# Side-chain replacements in a minibinder against a Desulfovermiculus coiled-coil protein

The surface covered by the binder was an almost entirely helical face of a coiled coil domain-containing protein from Desulfovermiculus, where aliphatic and aromatic side chains lay among charged ones. The 77-residue minibinder met it mainly through its third helix, supported by its second. All structures and effects on binding described here were calculated, and would have to be confirmed by experiment.

Target sequence: MRTREEYIQDLKEKLDELNSKIDELQLQGKLAEMESRQEYEQQVQKFTDRRDEILERLNKMRDSSDEAWEDLRKGVDQAWSHLKEAFEQARSHFK

Starting binder sequence: SPRARRLEDGGMTPEMKREARETLARIAERHPVMARAIENTERSIEEDLARADSPERVVAFELAYDIFVRFAEVLVA

This is the structural model for those sequences.
């Protein structure tokens, strides 16, 4: 079982990878417009700020009871699984 | 305010809950293929909250919900 610190770090890496992938896809599709570029940069900053807020709240949960931490960890893992399912449906559903 | 969104105990205010639901509704409207996964996640969190037997466990599930909302926003960006 990973420590709480290791779990938080792994989650941070997943969020960073997702942001980087979205950044690449949006950049490839939107570089042609200056207004879209400014909106894009604001959106990226917004998502970065939200990522940082999530990690800060997770960090505060490090001192929680084992039971509460396990509930949080299971909930976050479940959320991640649902996001993967949603992403797969979005990628495959072009009709 | 930024401080109103960052609770020291990690829970959600009523305003945060309302904003989260509105965010998910917008995502489902703009990306209909995600609507079922959003519904499944909300049902799962509601079931967990209904079984939570302490304030600390409620906070844990609410944080997991808030995390889901933020992941969804990043995913569809």

Each mutant was made from the incumbent, the best design up to that point, and compared with it. Replacements were always in the binder.

## R70→Y

R70→Y produced a large predicted gain and became the incumbent. The arginine, on helix 3, had rested against target I54 and R50, close to the latter's like charge. Tyrosine kept both neighbours, reached target L15, L18, F47 and R51, and hydrogen-bonded to the F47 backbone. It probably helped both by relieving repulsion and by filling a largely hydrophobic pocket.

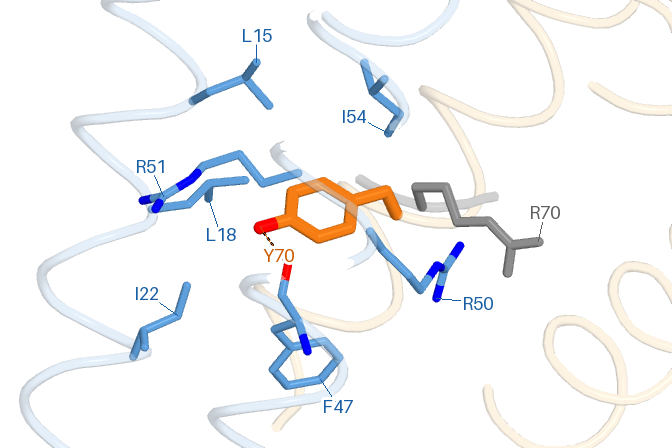
R70→Y near target L15, L18, F47, R50 and I54, with the old side chain gray, the new one orange and target residues blue. Dashes in these pictures mark polar contacts in a single prediction; a bond that most other predictions lack is treated as absent in the text.

## E42→L/F61→P/Y70→L

The calculation strongly disfavored E42→L/F61→P/Y70→L. No reliable bound arrangement emerged, so the new contacts were unknown. In the incumbent, E42 on helix 2 had no stable target partner, F61 on helix 3 touched target D71, and Y70 filled its pocket. Losing the tyrosine was a plausible cause, although it was not tested alone.

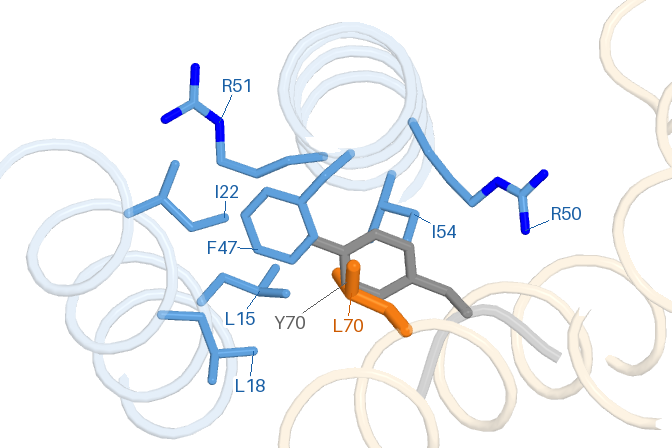
Y70→L among target L15, L18, F47, R50 and I54.

## A60→I

Predicted affinity was lower with A60→I. On helix 3, isoleucine retained alanine's contacts with target A68, D71 and L72 and added M61, but binder E56 lost a hydrogen bond to target S65. The branched side chain may have been too bulky for this end of the helix to sit as before.

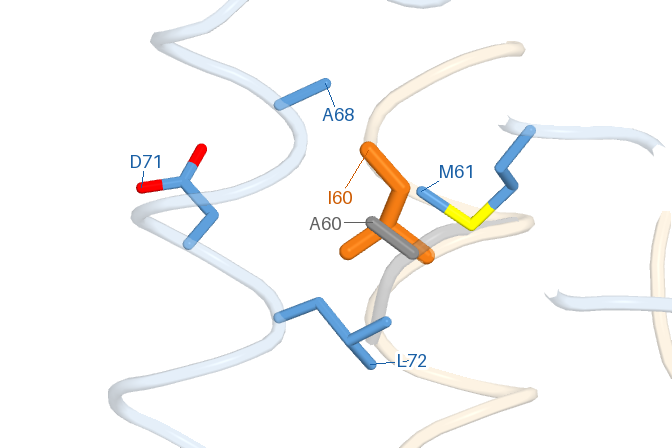
A60→I beside target M61, A68, D71 and L72.

## L75→M

L75→M was predicted to be harmless but offered no advantage, and was not retained. Near the end of helix 3, methionine kept leucine's contact with target F87 and exchanged L18 for L83, apparently an even trade of hydrophobic partners.

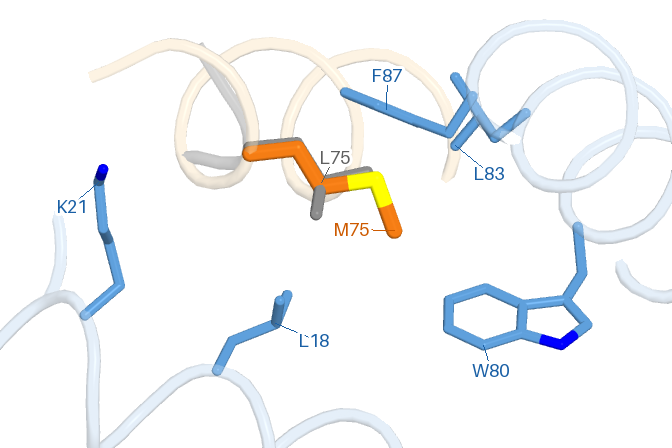
L75→M with target L18, L83 and F87.

## A37→D

A37→D left predicted affinity about the same, and the incumbent stood. Alanine on helix 2 had lain against target H82, whereas aspartate only grazed H82 and A86. The site was perhaps exposed enough to accommodate a charge.

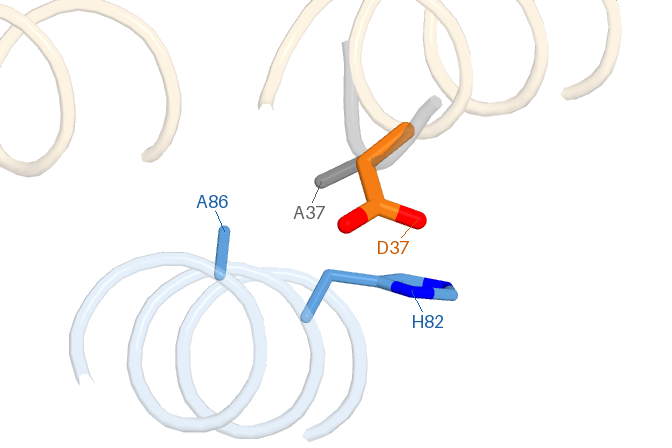
A37→D next to target H82 and A86.

## V33→F/D48→M

V33→F/D48→M outperformed the incumbent in silico, and both helix 2 replacements were carried forward. Valine had contacted target A90 alone, while phenylalanine also covered A86 and F87. Aspartate had scarcely reached target K74, while methionine settled against G75 and Q78. Added nonpolar contact at either site could have accounted for the gain.

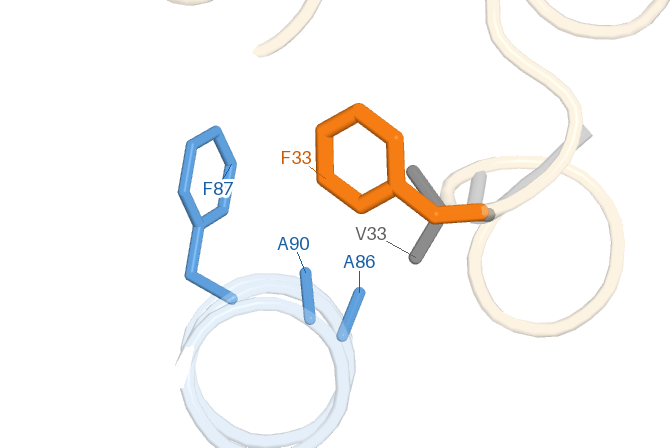
V33→F against target A86, F87 and A90.

## F71→H

The calculation was indifferent to F71→H, which was not kept. Phenylalanine on helix 3 had touched target L11, L15, L18, W80 and L83, and histidine gave up L11 and L83. That a smaller, more polar ring served equally suggested that this position contributed less than its many neighbours implied.

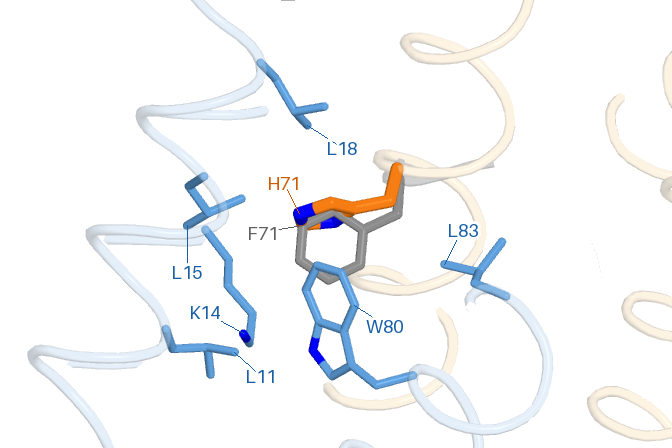
F71→H among target L11, L15, L18, W80 and L83.

## M34→V/L63→M

M34→V/L63→M gave neither a predicted gain nor a loss, leaving the incumbent in place. Valine on helix 2 kept target F87 but lost L83. Methionine on helix 3 added target M61 to leucine's partners R57, L58 and L72. Both replacements preserved hydrophobic character, although opposing effects could also have cancelled.

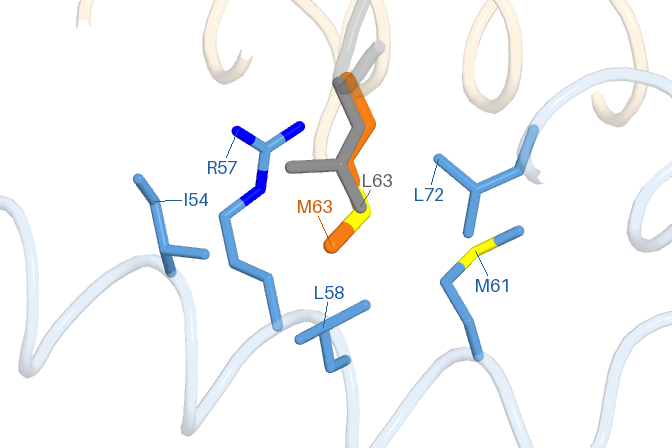
L63→M near target R57, L58, M61 and L72.

## T41→F/F61→P/F71→A

Predicted affinity was higher with T41→F/F61→P/F71→A, which became the incumbent. On helix 2, phenylalanine extended threonine's contact with target A79 to Q78 and H82. The other replacements reduced contact: proline only brushed target D71, and alanine retained just target W80.

The new ring was a plausible source of the gain, but no mutant isolated it. Proline usually strains a helix, yet it was accommodated here, which suggested that it alone had not caused the loss with E42→L/F61→P/Y70→L.

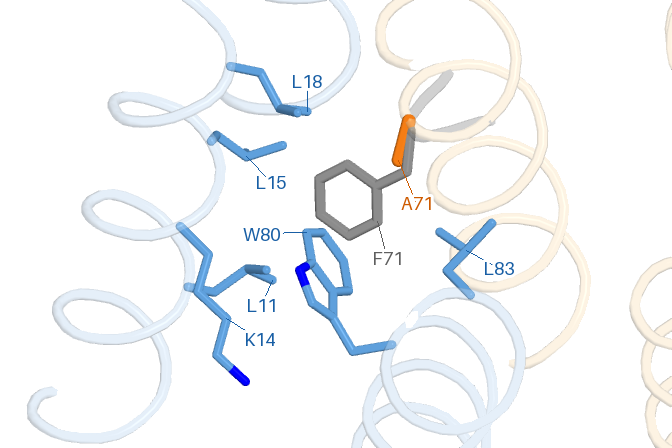
F71→A with target L11, L15, L18, W80 and L83.

## D66→A

D66→A performed on a par with the incumbent in silico and was not adopted. Aspartate on helix 3 had formed salt bridges with target R50 and R57, whereas alanine made only glancing contact with I54. Exposed ion pairs often barely repay the cost of shedding water, which may explain why these were dispensable.

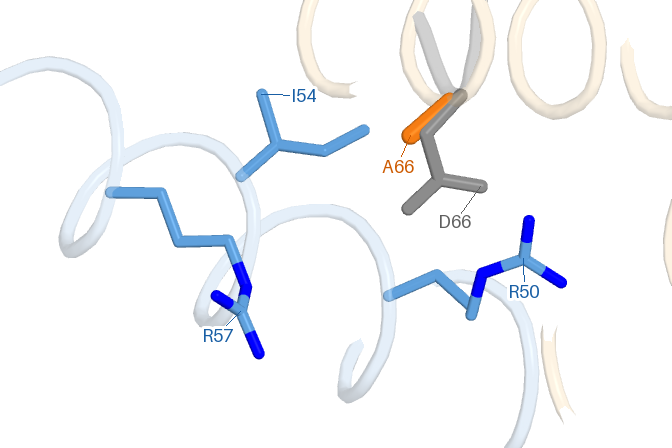
D66→A beside target R50, I54 and R57.

## G10→Y

Predicted affinity was essentially unchanged by G10→Y, so glycine stayed. This loop position had lacked a persistent partner. Tyrosine lay against target E56, R57 and K60, with a hydrogen bond to E56 and a backbone hydrogen bond to R57. The added contacts did not explain the neutral result, though the cost of ordering a loop might have offset them.

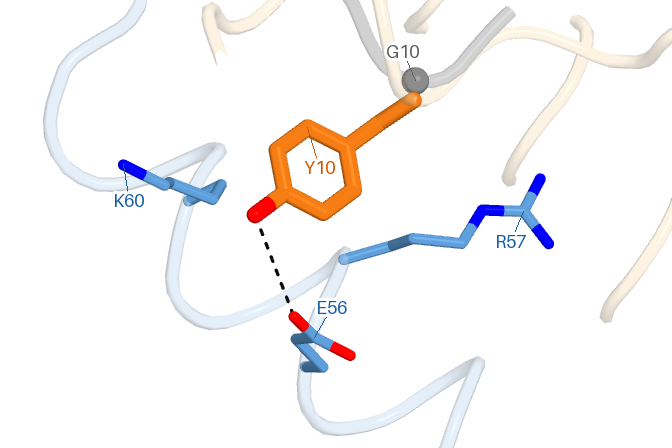
G10→Y near target E56, R57 and K60.

## R6→V/E73→V

R6→V/E73→V was predicted to be harmful. Loop position 6 had no lasting target contact before or after. On helix 3, valine still touched target F47 but lost glutamate's salt bridges to K46 and R50, and the binder's terminal A77 released target K21 and F47. These changes pointed toward position 73, without excluding an effect of R6→V within the binder.

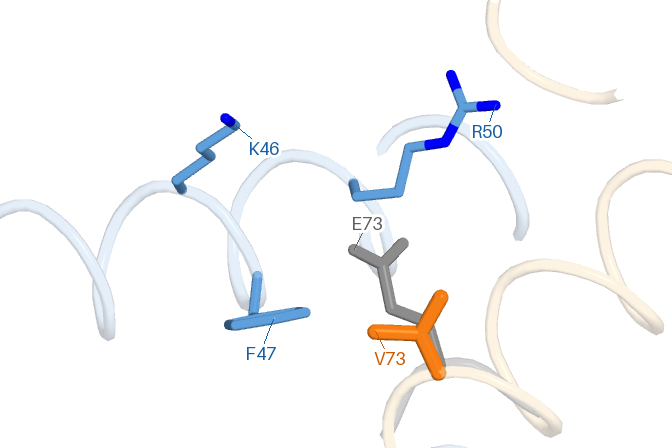
E73→V with target K46, F47 and R50.

## L63→I/I67→R/E73→L

A large predicted loss followed L63→I/I67→R/E73→L, and the mutant could not be placed on the target with confidence. Binder I67 had sat against target I54 and W80, a nonpolar setting likely to suit arginine poorly. The mutant also removed the charge of E73 and altered the branching of L63, formerly beside target L58 and L72, so the cause remained unresolved.

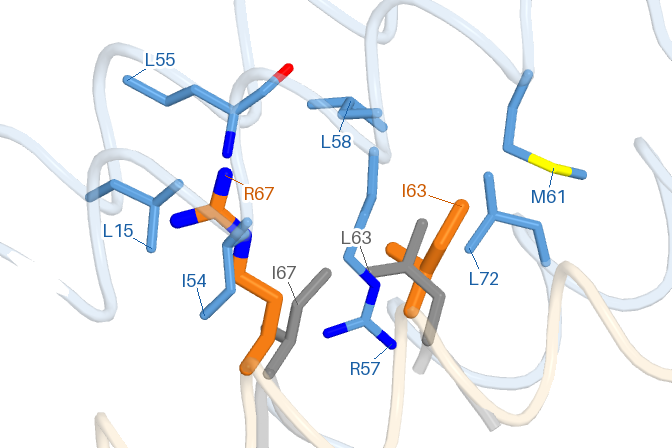
I67→R and L63→I, superimposed on the incumbent's pose, near target I54, R57, L58 and L72.

## D66→Y/I67→V

D66→Y/I67→V was predicted to be neutral and was set aside. Tyrosine traded the salt bridges for hydrogen bonds to target R50 and E53, resting against both and against I54. Valine kept target I54 but lost W80. Position 66 again appeared permissive, although its new contacts might have masked a cost at position 67.

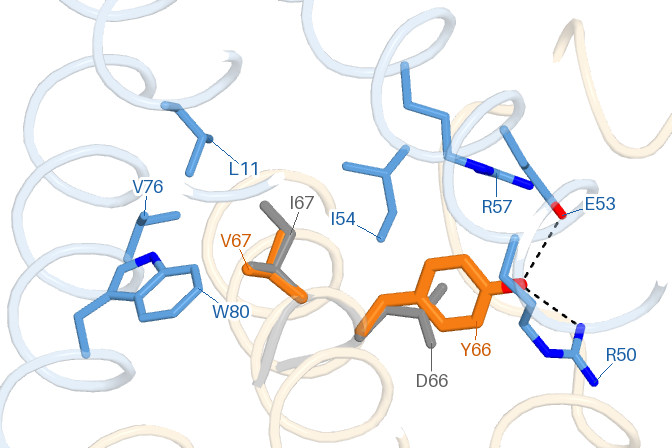
D66→Y and I67→V among target R50, E53, I54, R57 and W80.

## F41→E/A64→V/Y70→F

F41→E/A64→V/Y70→F underperformed in silico. Glutamate kept target A79 and hydrogen-bonded to H82, but lost the ring's packing against Q78 and H82. Valine on helix 3 added target L72 to G75 and V76, possibly crowding a close approach between helices. Phenylalanine at position 70 no longer reached target L15. Any of these could have contributed.

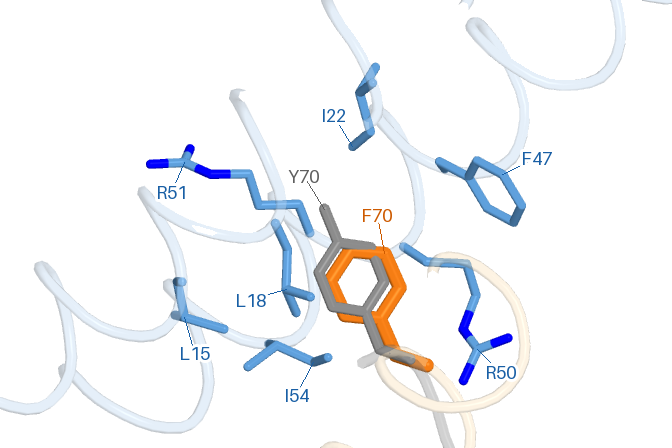
Y70→F surrounded by target L15, L18, F47, R50 and I54.

## M48→K/A71→G/E73→L

Predicted affinity was far lower with M48→K/A71→G/E73→L. Methionine had lain along target K74 and G75, whereas lysine hardly met D71 and K74. Glycine lost alanine's contact with target W80 and may have loosened helix 3. Leucine kept target F47 but could not pair with K46 or R50. The loss may have reflected several parts of the interface weakening together.

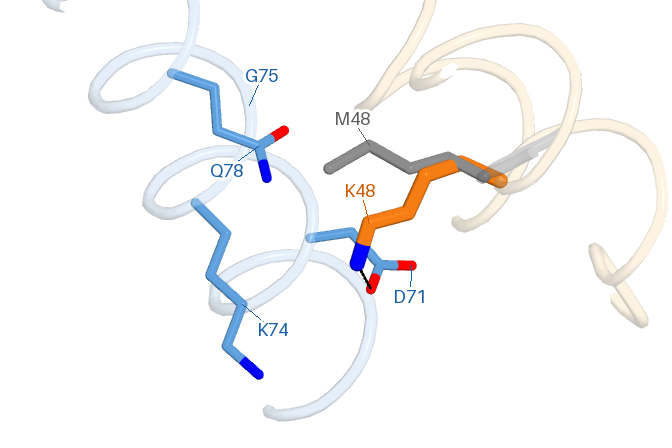
M48→K near target D71, K74, G75 and Q78.

## F68→S

F68→S was disfavored by the calculation. Phenylalanine on helix 3 had covered target A79 and L83, which serine only skimmed, and binder F41 also lost contact with target Q78 and H82. The ring therefore seemed both to bury nonpolar surface and to help position helix 2.

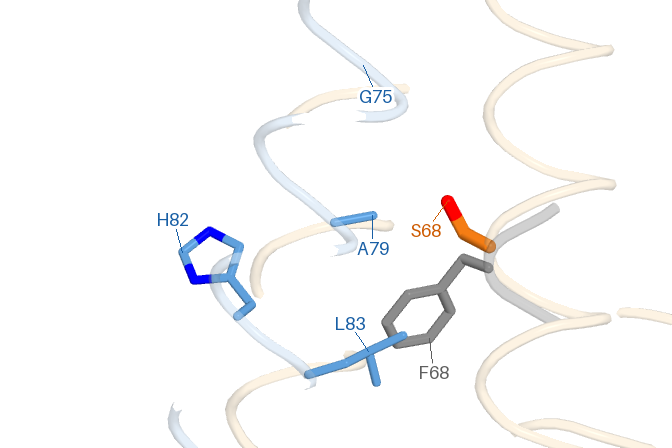
F68→S facing target G75, A79, H82 and L83.

## A64→P/D66→N/F68→N

A64→P/D66→N/F68→N was predicted to be very harmful, and yielded no dependable model of the complex. Proline may have distorted helix 3 where alanine had met target G75 and V76, while F68→N removed the ring covering target A79 and L83. D66→N seemed the least likely cause, since other replacements there had been tolerated.

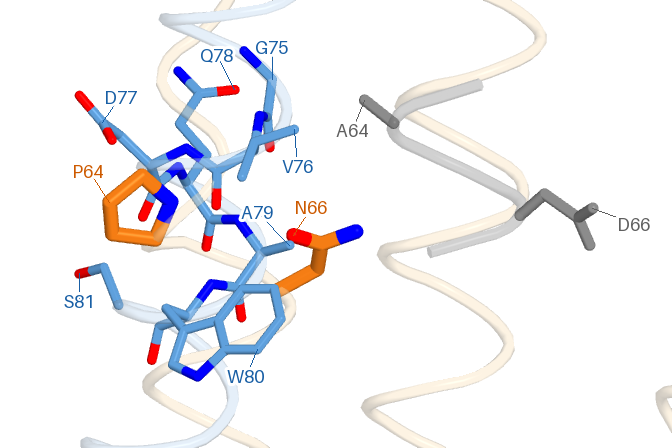
A64→P and D66→N, superimposed on the incumbent's pose, with target G75, V76, A79 and W80.

## The preferred design and what the target favored

The best design overall was the T41→F/F61→P/F71→A mutant, which also carried R70→Y and V33→F/D48→M. Its predicted affinity was far higher than that of the starting binder, and its interface was modelled with confidence.

Final binder sequence: SPRARRLEDGGMTPEMKREARETLARIAERHPFMARAIENFERSIEEMLARADSPERVVAPELAYDIFVYAAEVLVA

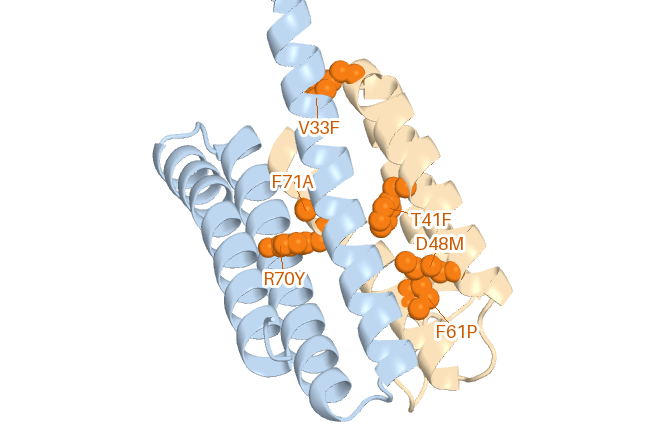
The whole final complex, with the target pale blue, the binder pale orange and side chains that differ from the start as orange spheres.

The predictions most clearly favored tyrosine at binder position 70, in the pocket lined by target L15, L18, F47 and I54, and phenylalanine at 68, over target A79 and L83. On helix 2 they favored the large hydrophobic residues F33, F41 and M48, although each arrived with other replacements. Alanine was preferred to isoleucine at 60. Combined mutants suggested, less firmly, keeping a small residue at 64, an aliphatic one at 67, and glutamate at 73 opposite target K46 and R50.

Binder positions 10, 37, 66, 71 and 75 accepted at least some change, and extra contacts alone did not ensure a predicted gain. The calculations argued against a positive charge at 70, added bulk at 60 and a small polar residue at 68, and more tentatively against arginine at 67, proline at 64 and loss of the acid at 73.